# Designing a nanobody against profilin

The target is profilin from Sordariomyceta: MKNLASILNATGAAVDKAHAEGVHVNSERYVVTKIDERSMYCRQGKTGIVVVKTKQAILVGHYPEHVQAGNAAQTVEALADYLIKVGY

The starting nanobody binder, numbered sequentially along its chain: EVQLVESGGGLVQAGESLRLSCAASGSDYVFSKMGWYRQPPGKQREGVAAINSYGDIEYAESVKGRFAISKANAKNTVYLQMNSLRPEDTAVYYCKVTRRFVEYWGQGTQVTVSS

The predicted pose of the binder on its target:
Amino acid sequence: MKNLASILNATGAAVDKAHAEGVHVNSERYVVTKIDERSMYCRQGKTGIVVVKTKQAILVGHYPEHVQAGNAAQTVEALADYLIKVGY
Amino acid sequence: EVQLVESGGGLVQAGESLRLSCAASGSDYVFSKMGWYRQPPGKQREGVAAINSYGDIEYAESVKGRFAISKANAKNTVYLQMNSLRPEDTAVYYCKVTRRFVEYWGQGTQVTVSS
């Protein structure tokens, strides 16, 4: 969790490194497919992680092989939209 | 589908003010970034001001202290207050918003500042 937050807050060089080397969650390597100041999408094979930062929280959604990455992203992003709208 | 409508451009004298508006329609999303770019005559498009979903603001050095970006959270609308306008601020001003790594651009509004 701490490493995900620092990556989302990172500068260009740290973002480039995350793209090149991937990120580690629970000692498992994930490839960063997309990242900006709010969101990071990561994959490990057919599974992955969607990370979205709000004002007061970081949402992390892991999705298994049978869930499509786009559906997982939609779910986490929609929750983030709601939290941001209400102040979180 | 996200559609952007810019308004507020026009012809003004140096030293005067304009306020640009950009309304995002077609959805009720929270955009991760909203901002303004401009293309001066014969030059490349350049960034002017941006505001993210958390309220953090960035300005080009050439407009700091003169321009102010803001947004209306409930309306998905971003504004650019342009004060102390100069002839070099003459450009087509474009609104840009970003959602889920997709960029959406307005068609542009002309701002002309005469001396």
């Amino acid at each position: 969790m701490k490493n995900l937050a620092s990556i989302l807050n990172a500068t260009g060089a740290a973002v480039d490194k995350a793209h090149a080397e991937g990120v580690h969650v629970n000692s498992e390597r994930y490839v960063v497919t997309k990242i900006d100041e709010r969101s990071m999408y990561c994959r490990q094979g057919k599974t992955g992680i969607v990370v979205v930062k709000t004002k007061q929280a970081i949402l992390v959604g892991h999705y298994p092989e049978h869930v499509q990455a786009g559906n997982a992203a939609q779910t986490v992003e929609a929750l983030a939209d709601y939290l941001i709208k209400v102040g979180y | 589908e996200v559609q952007l409508v810019e308004s507020g451009g026009g012809l003004v004298q140096a030293g005067e003010s304009l306020r640009l508006s950009c309304a995002a329609s077609g959805s009720d999303y929270v955009f991760s970034k909203m901002g303004w770019y401009r293309q001066p005559p014969g030059k490349q498009r350049e960034g002017v001001a941006a505001i993210n979903s958390y309220g953090d603001i960035e300005y080009a050095e050439s407009v700091k202290g003169r321009f102010a970006i803001s947004k209306a959270n409930a309306k998905n609308t971003v504004y650019l207050q342009m004060n102390s306008l100069r002839p070099e601020d003459t450009a087509v001003y474009y609104c840009k918003v970003t959602r889920r790594f997709v960029e959406y651009w307005g068609q542009g509004t002309q701002v002309t500042v005469s001396s």

Every structure and binding outcome here is a computed prediction, not a measurement.

## Step 1

Problem: The starting design is the first template, and its CDR3 residue F101 rests against target K34, I35, D36, S39 and Y41. Does F101M send predicted binding up, down or nowhere?

Solution: Down. The variant cannot be placed reliably. Flexible methionine probably fills this patch less well than a flat aromatic ring.

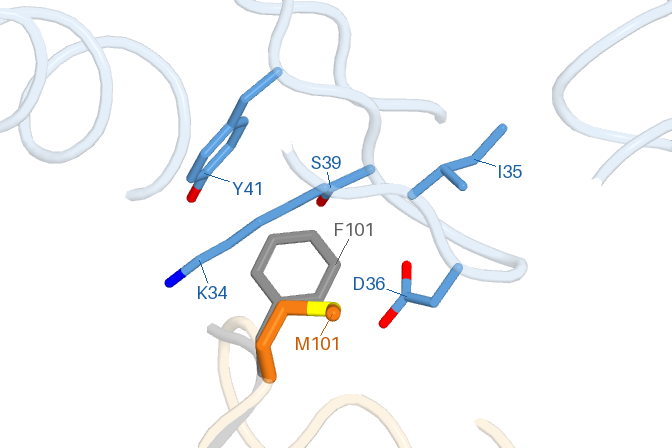
F101M overlaid on the earlier pose near target K34, I35 and Y41, with the old side chain gray, the new one orange and target residues blue. Throughout, dashed lines are the polar contacts of just the one model drawn; some don't hold up in repeat predictions, and the text doesn't count them.

## Step 2

Problem: Binder Y29 grazes target D81, Y54 lies along target K53, T54 and K55, and R100 meets target A73, Q74 and E77. What are Y29D, Y54L and R100I together likely to do to binding?

Solution: Likely diminish it. No dependable pose emerges, and blame cannot be assigned to any one mutation.

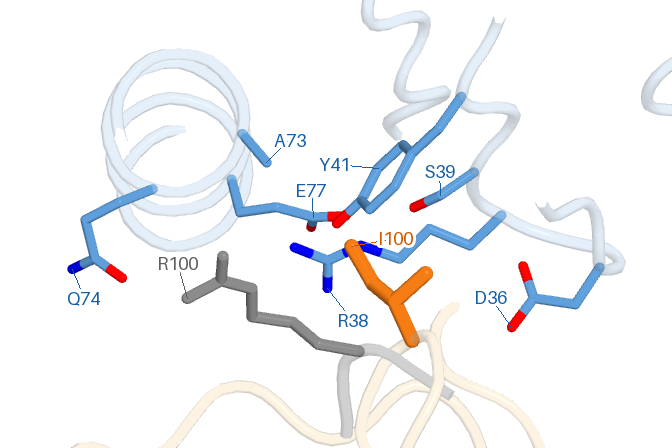
R100I overlaid on the earlier pose near target A73, Q74 and E77.

## Step 3

Problem: Binder K33, in CDR1, just reaches target E37. What is the expected binding outcome of K33R?

Solution: Likely improved. R33 forms a salt bridge with E37, and binder R100 gains a hydrogen bond to target Y41. Arginine's longer reach plausibly closes the gap to the carboxylate. This becomes the template.

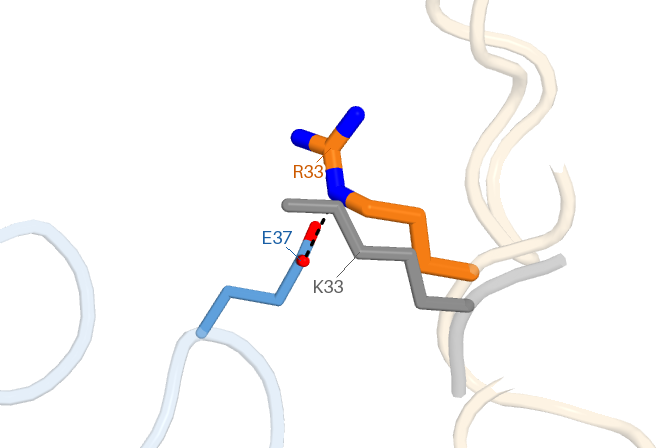
K33R beside target E37.

## Step 4

Problem: Binder V30 nestles against target D81, I84 and K85, and makes a backbone hydrogen bond with target R38. How would V30I change the modelled interaction?

Solution: It would weaken it. I30 keeps only D81 and I84, while binder N52 and R100 lose hydrogen bonds to target E37 and Y41. The extra carbon may crowd a snug site.

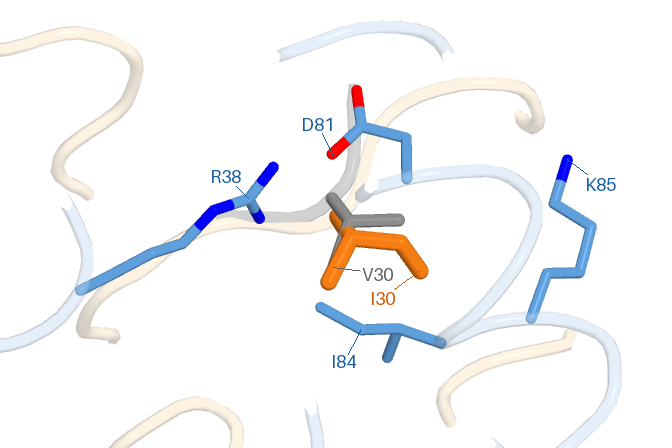
V30I among target R38, D81, I84 and K85.

## Step 5

Problem: Binder R33 pairs with target E37. Is predicted binding up, down or flat with R33H?

Solution: Sharply down, with no trustworthy placement. Histidine is shorter and mostly uncharged, so it probably cannot sustain the salt bridge.

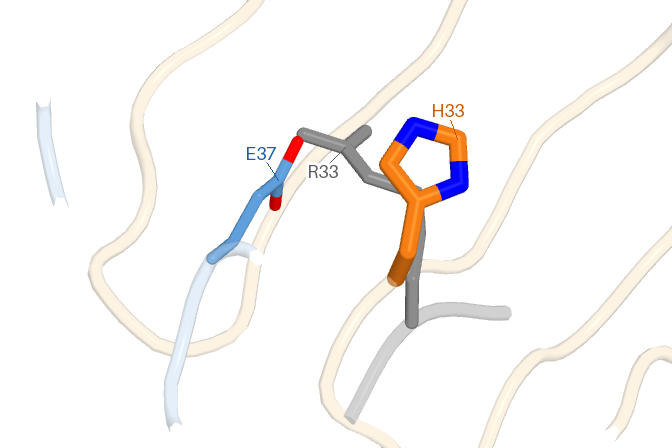
R33H near target E37.

## Step 6

Problem: Binder S53, in CDR2, only brushes target R38 and I84. What is S53L likely to do to binding?

Solution: Likely enhance it. L53 settles against both residues, presumably covering nonpolar surface that serine leaves exposed. The template now includes L53.

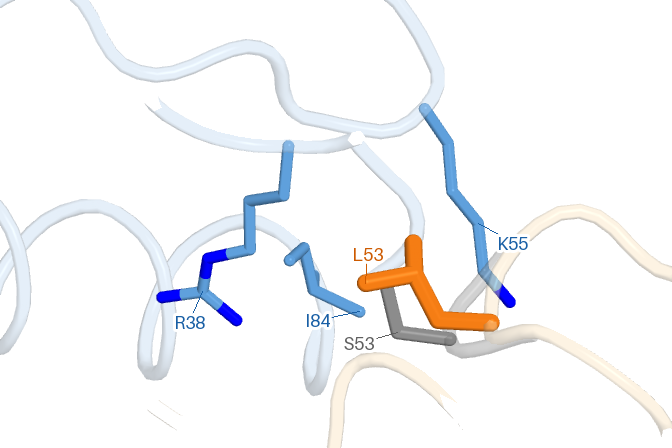
S53L near target R38, K55 and I84.

## Step 7

Problem: Binder V30 still contacts target R38, D81, I84 and K85. Report the expected outcome of V30T relative to the template.

Solution: Likely impaired. T30 only skims those residues, and the hydrogen bonds from binder N52 and R100 disappear. Binder R100 gains a salt bridge to target D81 and R99 escapes the like charge of target R38, but that does not compensate. Threonine is about valine's size, so nonpolar character seems to matter too.

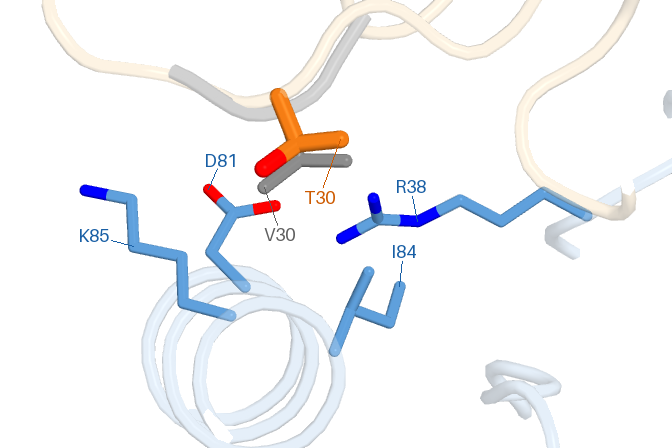
V30T among target R38, D81, I84 and K85.

## Step 8

Problem: Binder V30 sits against the target's D81–K85 stretch, R99 pairs with target D81 near R38, and R100 contacts target Y41, A73 and E77. How would V30P, R99K and R100Y change the modelled interaction?

Solution: They would weaken it. K99 keeps the salt bridge, and Y100 lies against E77 and hydrogen-bonds to D81. However, P30 makes only glancing contact, and binder D28 loses its bonds to target K85. A disturbed CDR1 may contribute, though the mutations cannot be separated.

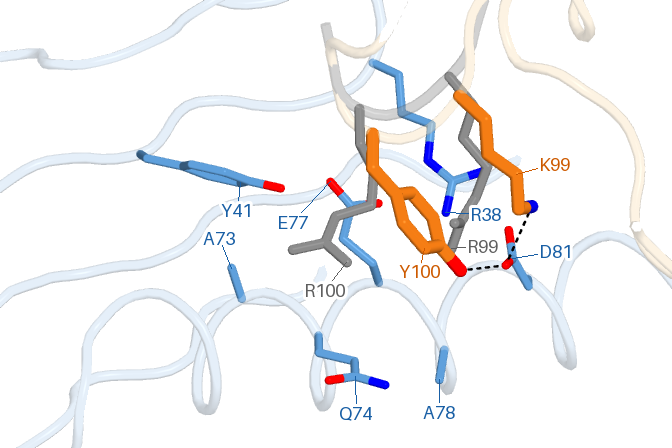
R100Y and R99K near target R38, Y41, E77 and D81.

## Step 9

Problem: Binder Y29 has only a faint contact with target D81. Up, down or flat: where does Y29F take predicted binding?

Solution: Down. F29 makes no lasting contact, and the pose shifts. Binder F31 moves onto target D81, I84 and K85, while binder D28 and V30 lose their backbone hydrogen bonds. The contacts do not explain why removing a hydroxyl does this.

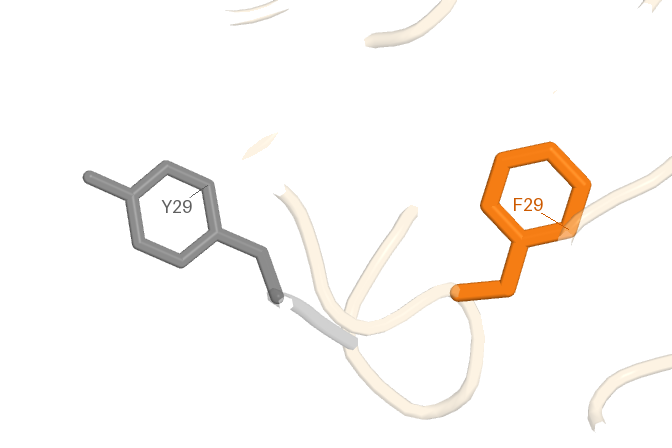
Y29F with the old binder overlaid on the new pose, and no target residue close enough to draw.

## Step 10

Problem: Binder D28 holds target K85 through a salt bridge and a backbone hydrogen bond. What is D28G likely to do to binding?

Solution: Likely enhance it. G28 keeps only the backbone bond. Binder R100 gains a salt bridge to target D81, and R99 no longer crowds target R38, although V30 and L53 lose their R38 contacts. Glycine's flexibility may let the binder settle more favorably. G28 joins the template.

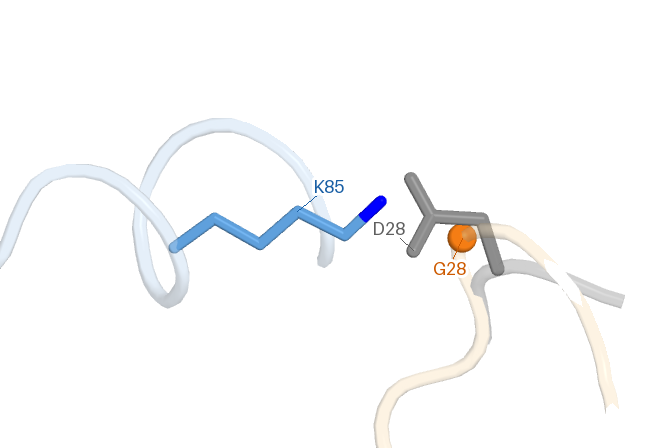
D28G beside target K85.

## Step 11

Problem: Binder F101 still covers target K34, I35, D36, S39 and Y41. What binding outcome is expected from F101N?

Solution: Likely severely impaired, with no reliable pose. Small, polar asparagine fares badly where nonpolar methionine also loses ground, suggesting that the ring's shape and area matter.

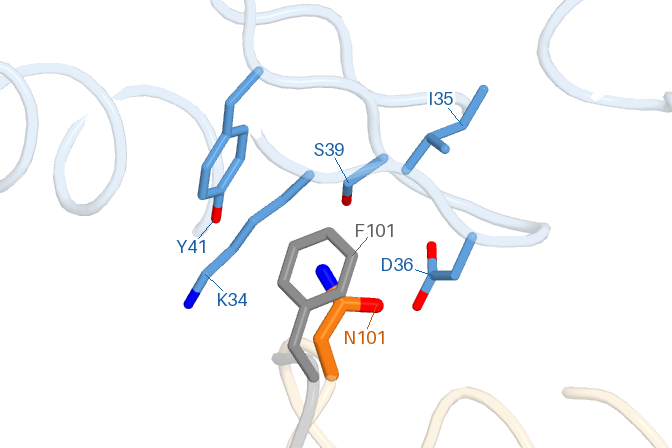
F101N overlaid on the earlier pose near target K34, I35 and Y41.

## Step 12

Problem: Binder Y54 lies along target K53, T54 and K55 and hydrogen-bonds to the backbone of K53. How would Y54D change the modelled interaction?

Solution: It would greatly weaken it, leaving the placement uncertain. Despite the nearby lysines, a negative charge apparently cannot replace tyrosine's broad ring and far-reaching hydroxyl.

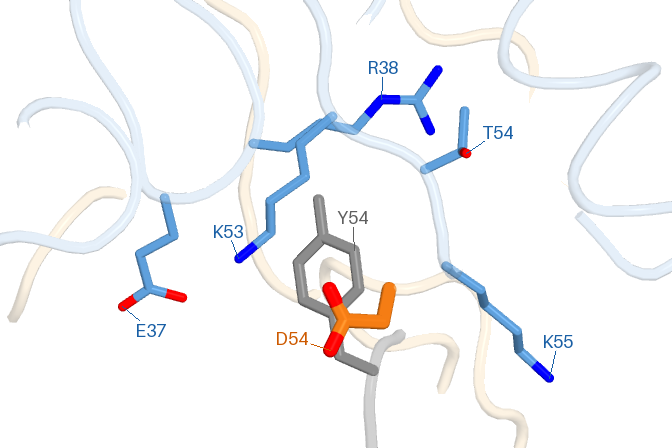
Y54D near target K53, T54 and K55.

## Step 13

Problem: Binder L53 touches target I84, while binder Y29 and V102 have no persistent target contact. Do Y29K, L53V and V102Q together move predicted binding up, down or nowhere?

Solution: Up. V53 keeps the I84 contact, K29 and Q102 stay clear of the target, and binder R99 regains a salt bridge with target D81. The benefit may be indirect, and no single mutation can claim it. All three enter the template.

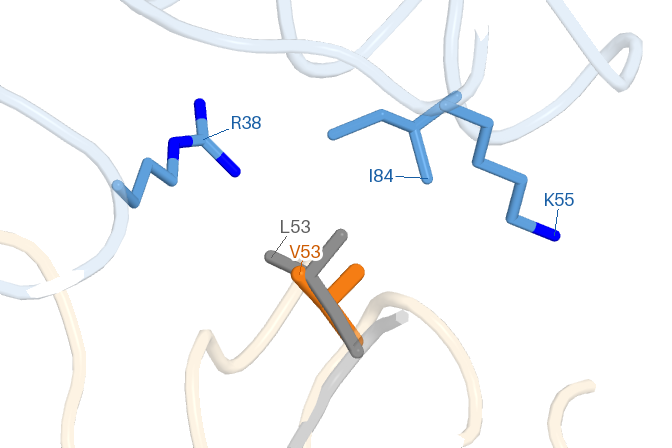
L53V near target R38, K55 and I84.

## Step 14

Problem: Binder N52 hydrogen-bonds to target E37. What is N52V likely to do to binding?

Solution: Likely diminish it greatly. V52 touches E37 but cannot bond to its carboxylate, and binder V30, S32 and V53 lose contact with target K85, R38 and I84, respectively. The hydrogen bond probably helps position both CDR1 and CDR2.

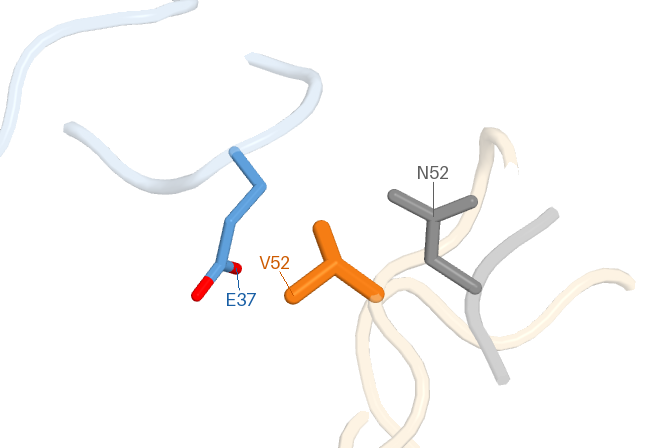
N52V beside target E37.

## Step 15

Problem: Binder R100 now hydrogen-bonds to target Q74, leans on E77 and forms a salt bridge with D81. Report the expected outcome of R100K.

Solution: Likely much impaired. K100 retains only a light touch on E77. The charge is unchanged, so arginine's broad guanidinium group is probably what links these partners.

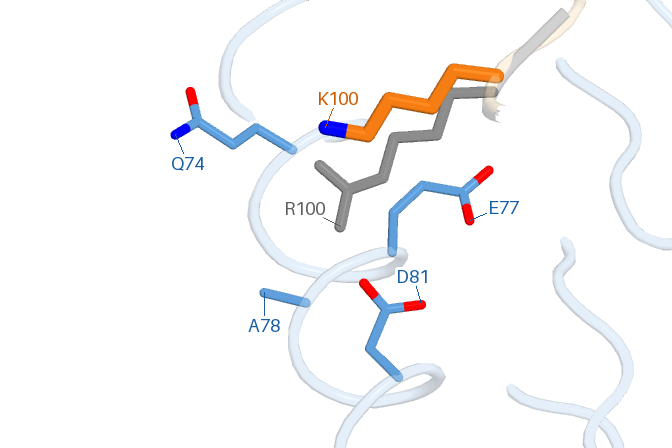
R100K near target Q74, E77 and D81.

## Step 16

Problem: Binder N52 bonds to target E37, Y54 to target K53, and R100 to target Q74 and D81. How would N52A, Y54I and R100Y change the modelled interaction?

Solution: They would weaken it drastically, and no credible pose remains. Each removes a side chain that makes polar contacts, but their separate costs are unknown.

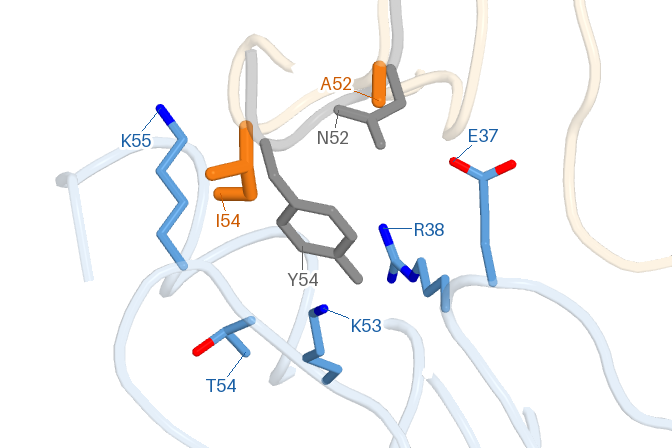
Y54I and N52A overlaid on the earlier pose near target E37, K53, T54 and K55.

## What this target wants

The best design is the template from step 13, carrying D28G, Y29K, K33R, S53V and V102Q. Its predicted binding is far better than the start's, with moderate confidence in the interface.

Final sequence: EVQLVESGGGLVQAGESLRLSCAASGSGKVFSRMGWYRQPPGKQREGVAAINVYGDIEYAESVKGRFAISKANAKNTVYLQMNSLRPEDTAVYYCKVTRRFQEYWGQGTQVTVSS

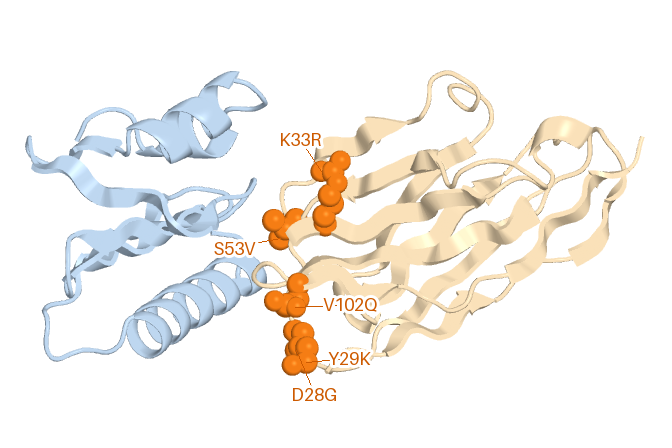
The final complex, with the target pale blue, the binder pale orange and side chains that differ from the start as orange spheres.

The predictions favor aromatic rings at two binder positions: F101 over the target patch around I35 and Y41, and Y54 along target K53–K55. The target's acidic groups call for specific partners, with binder R33 and N52 on E37, R99 on D81, and R100 spanning Q74, E77 and D81. Near target I84, the models prefer valine at binder position 30 and a nonpolar leucine or valine at 53. Glycine at binder position 28 suffices to hold target K85 through the backbone.

The predictions argue against losing either ring, making binder position 30 larger or polar, or removing the hydrogen-bonding side chain at 52. They also disfavor lysine at 33 or 100, where positive charge alone seems unable to match arginine's reach and shape.